# Side-chain swaps in a minibinder against the copper chaperone PCu(A)C

How does a small helical protein cover greasy side chains while satisfying the polar groups around them? This site on PCu(A)C, a copper chaperone from Nitrosomonadales, combines methionine-rich strands with polar loops and charges of both signs.

Target sequence: MTIAQPHLLGNHIQRSLRYGFALLLAATATLSHAQENITIHNPWVKATYPGQNISAGYMTITSANDTTLVKIESDVSESVEIHSMKMENNVMKMRMLDSLSLAAGKPYKLEPAGYHFMLFDLKKPLIDAQTVNFELTFKNKQNIEFKQSVKATVKNAENNSGPANHSDHEHHHSH

Starting binder, 73 residues: MSKESKERKKKLEKIEIDLNELEEKGKNEEEYVEAIAKIALKYGPQVIVFLDDYIPGKQSFNKKALKKIEKSQ

Here is the predicted structure of the unmutated complex.
């Protein structure tokens, strides 16, 4: 007498596959989240002169994983662009970048005559010692976006003309 | 690319040409300040933010030129 009930076995297998699929999705999401580790060093922005509504921002960015910086926003400007300076055929050229690729563990220093942020259409003058907030949007290798907030200090050109200590907020003078 | 971004790129390209021409000239302080003043009249005072990027190593001269431009306005 053949009273095998294959549909009962089928139902239990399908329920187990649904729970296994949900657990796999949860584990995948956790792993992706754990890969997002951005370190920002010495973030600062130039103070403005009267009549100036453009400024520049600088920092050093290090990512634990390969990632791409794809968008920058700031509370003090209508737009922020990534720019680079390069010498081509004895002509210095500034190029706007759509993104900046960051290799894992490598520090990327934004500095004058190199890579930097340009802040356009400033909403207010930038005064020494004020704070500017940035929001950086990155994309990982799985094309998943994540954001990093950065607080930068506004600095006068006079403060930047001193000894090579302009980025160190913990120690204001070298001996 | 947005229309605003394209217009900004065109303006930056014109500024870039004029700043590279400044770098090519022999530069006493008076000629440098006069050339920057002409560029600032043409594009507005905001060109000054780009001087450090196009002409690195002249920040003290750039500050002196800014003071003279402010004084002449």
């Amino acid at each position: 007498m053949t009273i095998a009930q294959p549909h009962l076995l089928g139902n239990h297998i399908q329920r187990s596959l649904r729970y296994g699929f949900a657990l796999l999705l949860a584990a995948t999401a956790t792993l992706s989240h754990a890969q997002e580790n951005i370190t920002i060093h010495n973030p600062w922005v130039k103070a403005t002169y009267p009549g100036q509504n453009i400024s520049a921002g600088y920092m050093t960015i290090t990512s634990a994983n390969d990632t791409t910086l794809v968008k920058i926003e700031s509370d003090v400007s209508e737009s922020v662009e990534i720019h680079s300076m390069k010498m081509e055929n004895n002509v210095m050229k500034m190029r706007m970048l759509d993104s900046l690729s960051l290799a894992a563990g490598k520090p990327y220093k934004l500095e004058p005559a190199g890579y930097h942020f340009m802040l356009f259409d400033l909403k207010k003058p930038l005064i020494d010692a004020q704070t500017v907030n940035f929001e950086l949007t990155f994309k990982n290798k799985q094309n998943i976006e994540f954001k990093q907030s950065v607080k930068a200090t506004v600095k006068n050109a006079e403060n930047n003309s001193g000894p090579a200590n302009h980025s160190d907020h913990e120690h204001h003078h070298s001996h | 690319m947005s229309k605003e971004s394209k217009e900004r790129k065109k303006k930056l390209e014109k500024i870039e040409i004029d700043l590279n021409e400044l770098e090519e000239k022999g530069k006493n302080e008076e000629e440098y300040v006069e050339a920057i003043a002409k560029i600032a009249l043409k594009y507005g005072p905001q060109v000054i933010v780009f001087l450090d990027d196009y002409i690195p190593g002249k920040q003290s001269f750039n500050k002196k030129a800014l003071k003279k431009i402010e004084k002449s306005q």

All structures here are generated by computer, and the effects on binding are predicted from them, not measured. Each step makes one or two swaps in the reference, the best binder so far, and is compared with it.

## Step 1: tyrosine in place of Val49, histidine in place of Asp53

Problem: How do two ring-bearing side chains fare in the binder's third helix?

Solution: The variant underperforms in silico. In the reference, Val49 rests against target Gln52, Ile54, Ser55 and Met118, while Asp53 hydrogen-bonds to target His116 and the Ala113 backbone. The rings may crowd this area, but the variant cannot be placed reliably.

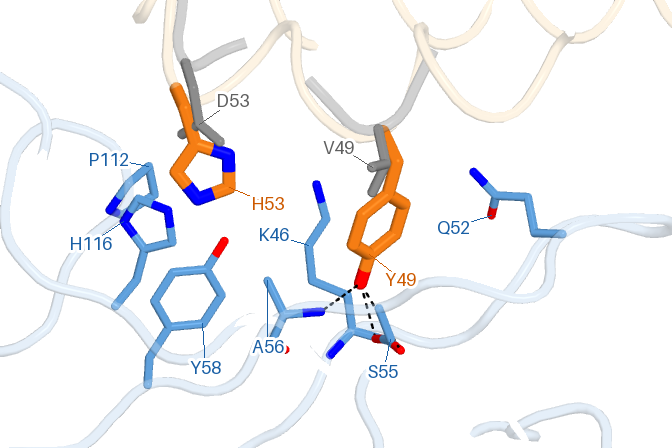
Tyrosine in place of Val49 and histidine in place of Asp53, with old side chains gray, new ones orange, and target residues, including Gln52 and His116, blue. The close-ups each come from a single predicted structure, whose polar contacts are dashed; some don't hold up in repeat predictions, and the text doesn't count them.

## Step 2: leucine in place of Glu23

Problem: What follows when a first-helix acid becomes hydrophobic?

Solution: Computed binding is about unchanged, and the reference stays. Glu23 has no stable partner, whereas leucine meets target Met92. The binder shifts, rearranging its Asp53 contacts and losing its Arg8 salt bridge to target Asp121, so gains and losses may cancel.

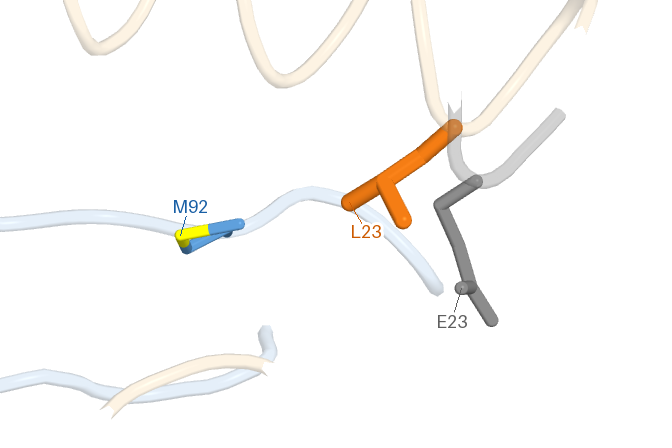
Leucine in place of Glu23, with target Met92.

## Step 3: glutamine in place of Phe50, leucine in place of Lys63

Problem: The third helix gains polarity and the fourth loses a charge. What is the effect?

Solution: The predicted effect is negative. Phe50 lies against target Met94 and Met118, whose flexible, nonpolar side chains suit an aromatic ring; Lys63 only grazes the target. Lost packing is a plausible cause, though the swaps come together and the variant's placement is uncertain.

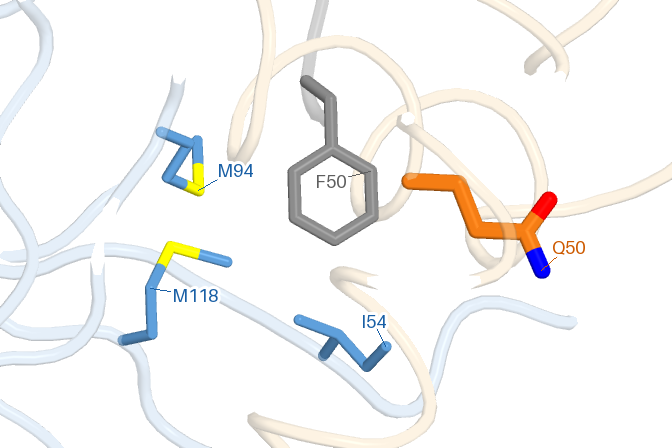
Glutamine in place of Phe50, overlaid on the reference pose, with target Ile54, Met94 and Met118.

## Step 4: valine in place of Pro45, phenylalanine in place of Leu66

Problem: How do these nonpolar swaps in the third and fourth helices compare with the reference?

Solution: Computed binding goes down. Pro45 sits against target Gly51, and Leu66 against target Tyr49 in the same loop. Either new shape could disturb that fit, but no dependable complex emerges to show which.

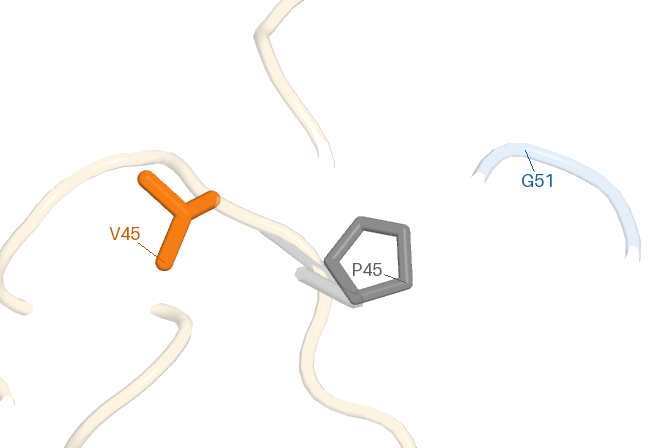
Valine in place of Pro45, overlaid on the reference pose, with target Gly51.

## Step 5: isoleucine in place of both Glu16 and Phe50

Problem: What do branched hydrocarbons do at these first- and third-helix positions?

Solution: The pair is predicted to be tolerated, without displacing the reference. Glu16's hydrogen bonds to the target backbone at Lys93 and Met94 give way to packing against Met85 and Met92. Ile50 touches target Met85 instead of Met94 and Met118. The new methionine contacts may compensate for the losses.

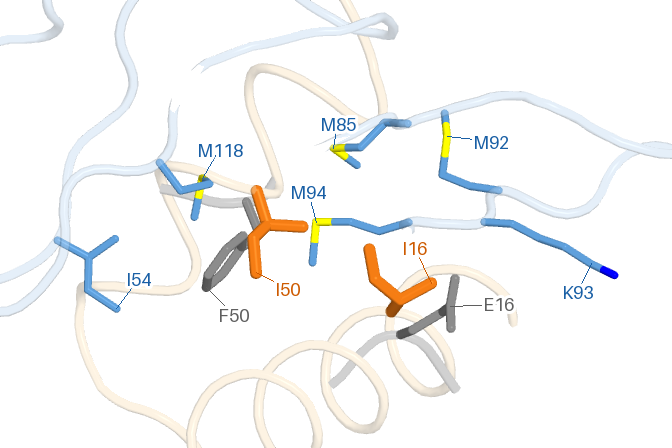
Isoleucine in place of Glu16 and Phe50, with target Met85, Met92, Met94 and Met118.

## Step 6: isoleucine in place of Met1, arginine in place of Tyr54

Problem: What happens with a new first residue and a positive charge in the third helix?

Solution: The combination is predicted to be damaging. Binder Met1 touches target Met96, and Tyr54 nestles among target Met85, Met92 and Met94. Arginine's charge probably suits that greasy cluster poorly, although no trustworthy pose supports the inference.

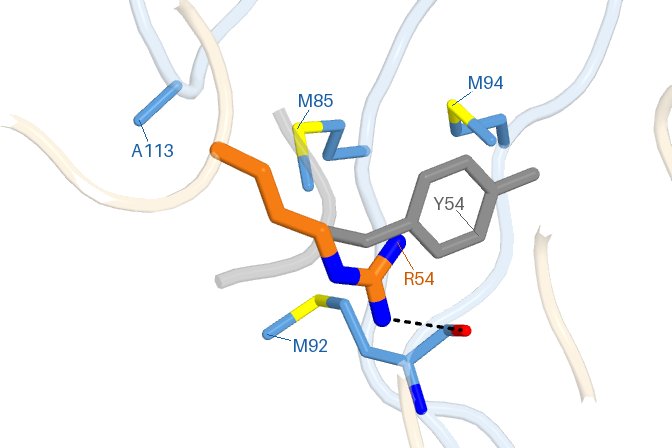
Arginine in place of Tyr54, with target Met85, Met92 and Met94.

## Step 7: proline in place of Phe50, aspartate in place of Glu70

Problem: How does the binder respond to proline in its third helix and a shorter acid in its fourth?

Solution: It underperforms in silico, with no clear placement. Glu70 merely brushes target Tyr49, so suspicion falls on proline, which removes the ring covering target Met94 and Met118 and may distort the helix.

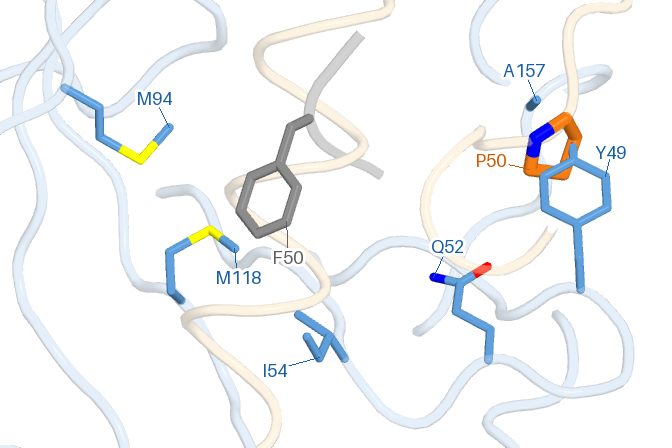
Proline in place of Phe50, overlaid on the reference pose, with target Ile54, Met94 and Met118.

## Step 8: glycine in place of Glu16, glutamate in place of Gln46

Problem: The first helix loses an acid and the third gains one. Does it matter?

Solution: Computed binding falls. Glycine cannot replace Glu16's side-chain hydrogen bonds and tends to loosen helices. Gln46 hydrogen-bonds to target Asn53 and touches Ile54, an arrangement glutamate might upset. The variant's pose is unresolved, and either swap could be responsible.

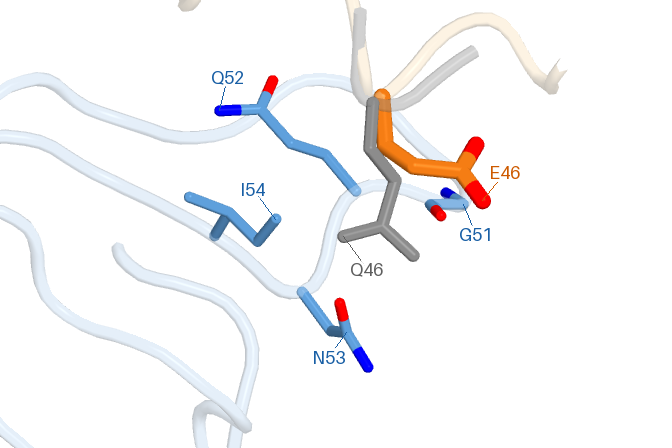
Glutamate in place of Gln46, overlaid on the reference pose, with target Asn53 and Ile54.

## Step 9: threonine in place of Ser5

Problem: What does an extra methyl group do early in the first helix?

Solution: The predicted effect is neutral, so the reference stands. Ser5 skims target Glu81 and Met96, and threonine makes no lasting contact, leaving little to gain or lose.

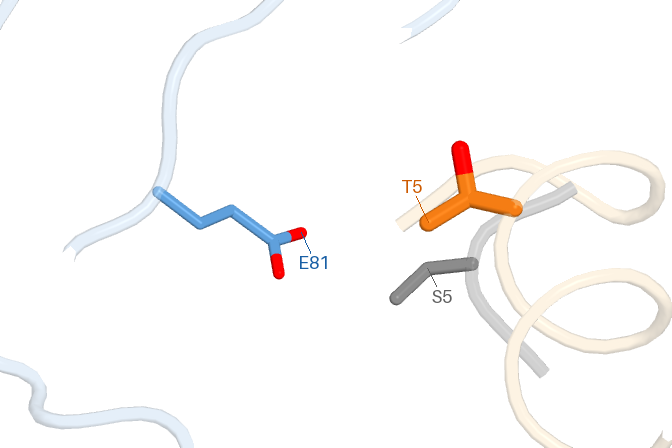
Threonine in place of Ser5, with the old binder overlaid on the new pose and target Glu81.

## Step 10: valine in place of both Pro45 and Leu66

Problem: How does Val45 fare alongside a smaller side chain in the fourth helix?

Solution: This variant also underperforms in silico and lacks a reliable pose. The contacts at stake are again target Gly51 and Tyr49. Losing Pro45 is shared with step 4, which suggests a cause without isolating it.

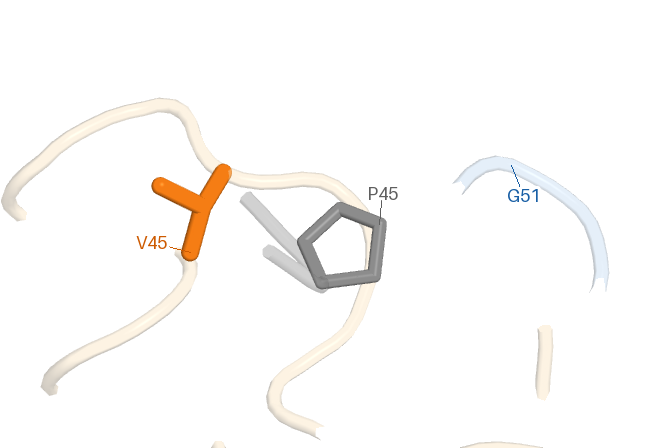
Valine in place of Pro45, superimposed on the reference pose, with target Gly51.

## Step 11: lysine in place of Ser5, serine in place of Lys63

Problem: What comes of moving a positive charge from the fourth helix to the first?

Solution: Computed binding goes up, and both swaps enter the reference. Lys5 only grazes target Glu81, while Ser63 gives up Lys63's faint contact with target Ala157 and Glu158. These marginal contacts do not explain the gain.

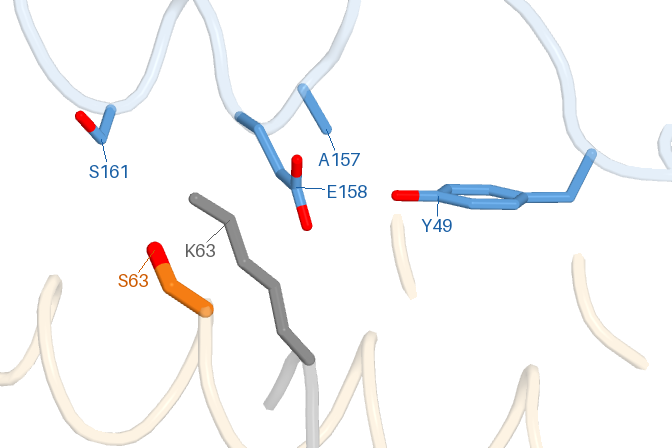
Serine in place of Lys63, with target Ala157 and Glu158.

## Step 12: lysine in place of Glu4

Problem: What does reversing this first-helix charge do?

Solution: The swap is predicted to be advantageous and is carried forward. Glu4 has no regular partner, but Lys4 forms a salt bridge with target Asp121, and binder Lys5 now pairs with target Glu81. A positive charge probably complements this acidic patch better.

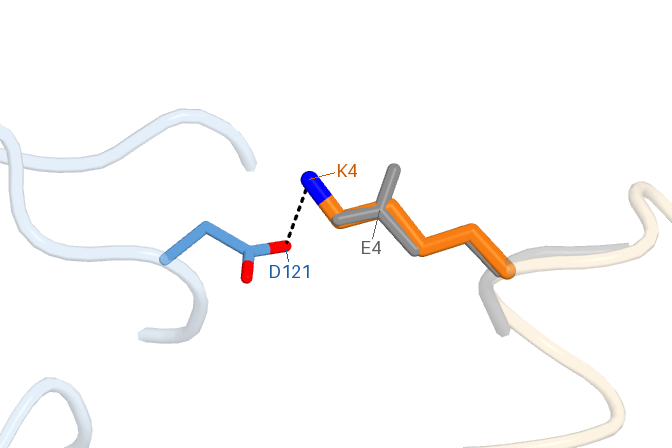
Lysine in place of Glu4, with target Asp121.

## Step 13: isoleucine in place of Leu66, leucine in place of Gln73

Problem: How do altered branching in the fourth helix and a nonpolar last residue fare?

Solution: The variant outperforms the reference in silico and replaces it. Ile66 keeps the contact with target Tyr49, and Leu73 reaches target Pro50, where glutamine had no steady hold. Covering more of this loop may outweigh losses elsewhere, including binder Asp53's hydrogen bond to target His116, but neither swap is tested alone.

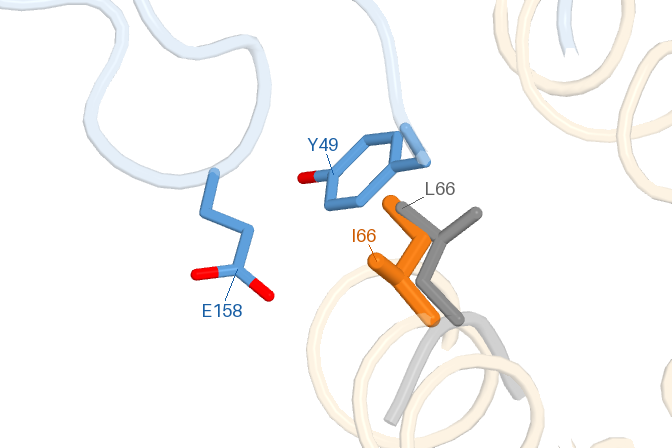
Isoleucine in place of Leu66, with target Tyr49 and Glu158.

## Step 14: leucine in place of Gln46, methionine in place of Tyr54

Problem: What happens when two third-helix side chains shed their polar groups?

Solution: The predicted effect is negative. Leu46 touches target Ile54 and Phe120 but cannot make Gln46's hydrogen bonds, which in this reference include the target backbone at Asn53 and Ile54. Binder Met54 keeps target Met85 and Met94 but loses Met92. The binder shifts, and its new packing apparently fails to compensate.

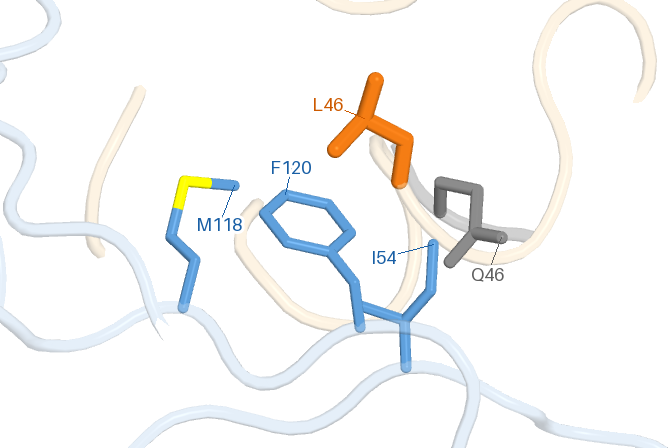
Leucine in place of Gln46, with the old binder overlaid on the new pose and target Ile54, Met118 and Phe120.

## Step 15: glutamate in place of Lys5

Problem: How does turning this first-helix base into an acid affect the prediction?

Solution: Computed binding holds roughly level, and the reference keeps Lys5. The salt bridge with target Glu81 becomes a close pairing of like charges, and the binder adopts a different pose. The contacts do not explain this tolerance, but the bridge appears dispensable.

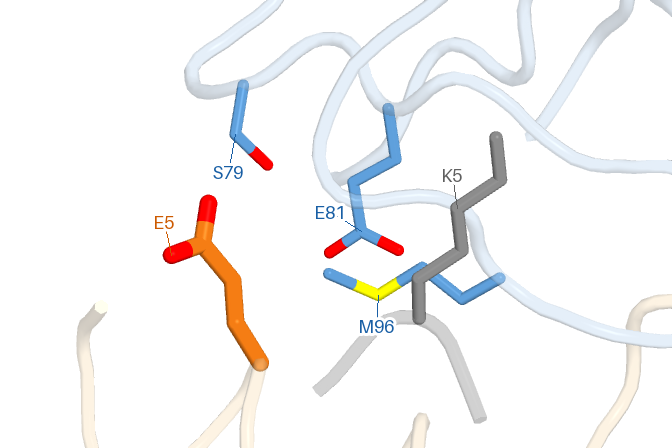
Glutamate in place of Lys5, with the old binder overlaid on the new pose and target Ser79, Glu81 and Met96.

## Step 16: phenylalanine in place of Asn20, tyrosine in place of Gln46

Problem: What if amides in the first and third helices become aromatic rings?

Solution: Computed binding drops sharply. Phe20 still touches target Val91 but loses Asn20's hydrogen bond to the Met92 backbone. Tyr46 lies against target Ile54, Met118 and Phe120 without glutamine's hydrogen bonds, and the binder shifts. Extra bulk seems a poor substitute for these polar anchors.

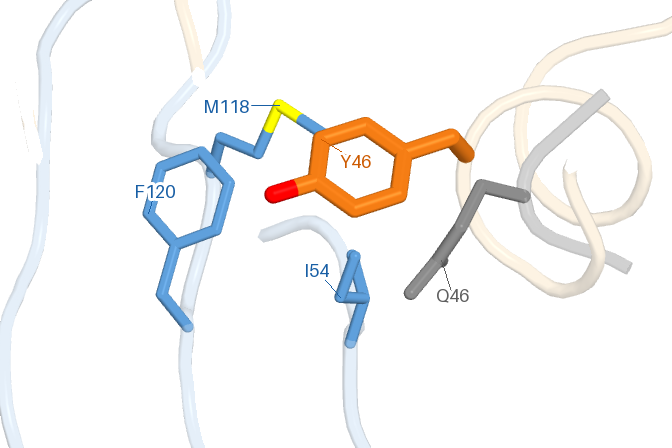
Tyrosine in place of Gln46, with the old binder overlaid on the new pose and target Ile54, Met118 and Phe120.

## Step 17: aspartate in place of Gln46, valine in place of Ile66

Problem: How do shorter side chains, one acidic, fare in the third and fourth helices?

Solution: The predicted effect is positive, and both swaps join the reference. Asp46 keeps the hydrogen bonds to the target backbone at Asn53 and Ile54, and Val66 still meets target Tyr49. Binder Val49 and Phe50 gain contact with target Ile54, and Pro56 with target Ala113, although Asp52 loses its salt bridge to target Lys46. Together, the shorter side chains may allow a closer fit.

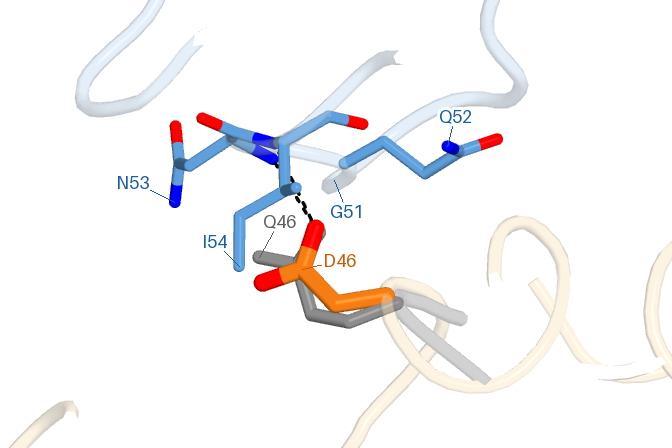
Aspartate in place of Gln46, with target Gln52, Asn53 and Ile54.

## Step 18: proline in place of Asp52, isoleucine in place of Pro56

Problem: What results when the third helix gains a proline and the following loop loses one?

Solution: The pair is predicted to be severely damaging. Asp52 only brushes the target, while Pro56 rests on target Ala113; neither replacement holds a contact. The binder shifts, and its Asp53 loses both target Met94 and the hydrogen bond to Ala113. Relocating proline may reshape the backbone that presents these side chains.

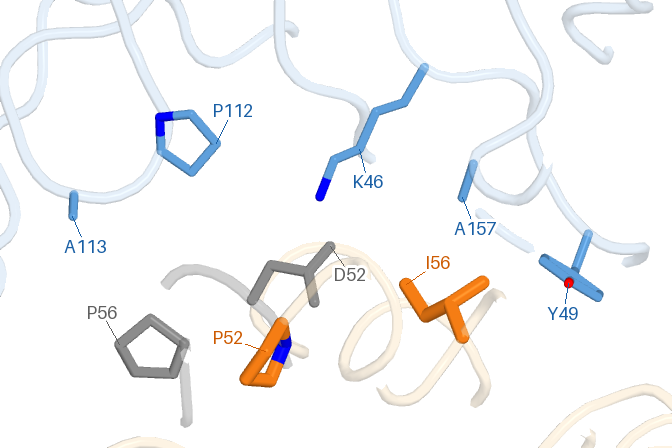
Proline in place of Asp52 and isoleucine in place of Pro56, with target Lys46, Pro112 and Ala113.

## The resulting design

The best design overall comes from step 17 and far outperforms the start in silico. It carries Lys4, Lys5, Asp46, Ser63, Val66 and Leu73, and its interface is modelled with confidence.

Final sequence: MSKKKKERKKKLEKIEIDLNELEEKGKNEEEYVEAIAKIALKYGPDVIVFLDDYIPGKQSFNSKAVKKIEKSL

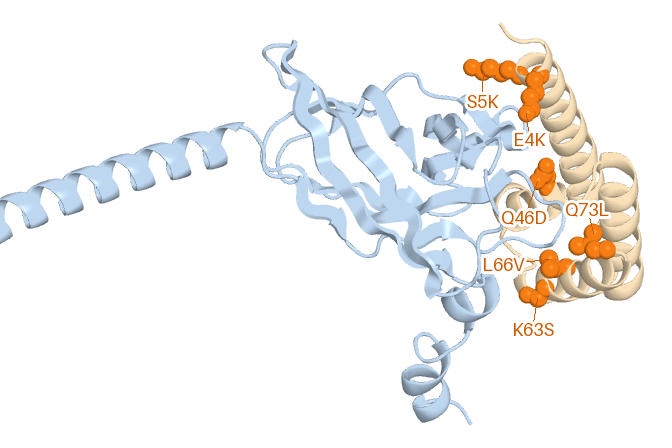
The whole final complex, with the target pale blue, the binder pale orange and side chains that differ from the start as orange spheres.

## What this target wants from a binder

The predictions favor hydrophobic cover for the target's methionines, supplied by binder Phe50 and Tyr54, though Ile50 is tolerated alongside Ile16. Around that core, they favor polar side chains that hydrogen-bond to the target backbone: binder Asn20, Asp46, Asp53 and the more replaceable Glu16.

At the edges, they favor positive charge facing target Asp121 and Glu81, from binder Lys4 and Arg8, with Lys5 less important. Nonpolar Pro45, Val66 and Leu73 on the binder suit the target loop from Tyr49 to Gly51.

The warnings all come from paired swaps, so each is tentative. The predictions argue against new prolines within the binder's third helix, losing Pro45, bulky replacements at 20, 46, 49 or 53, and glutamine or arginine in place of the rings that cover the methionines.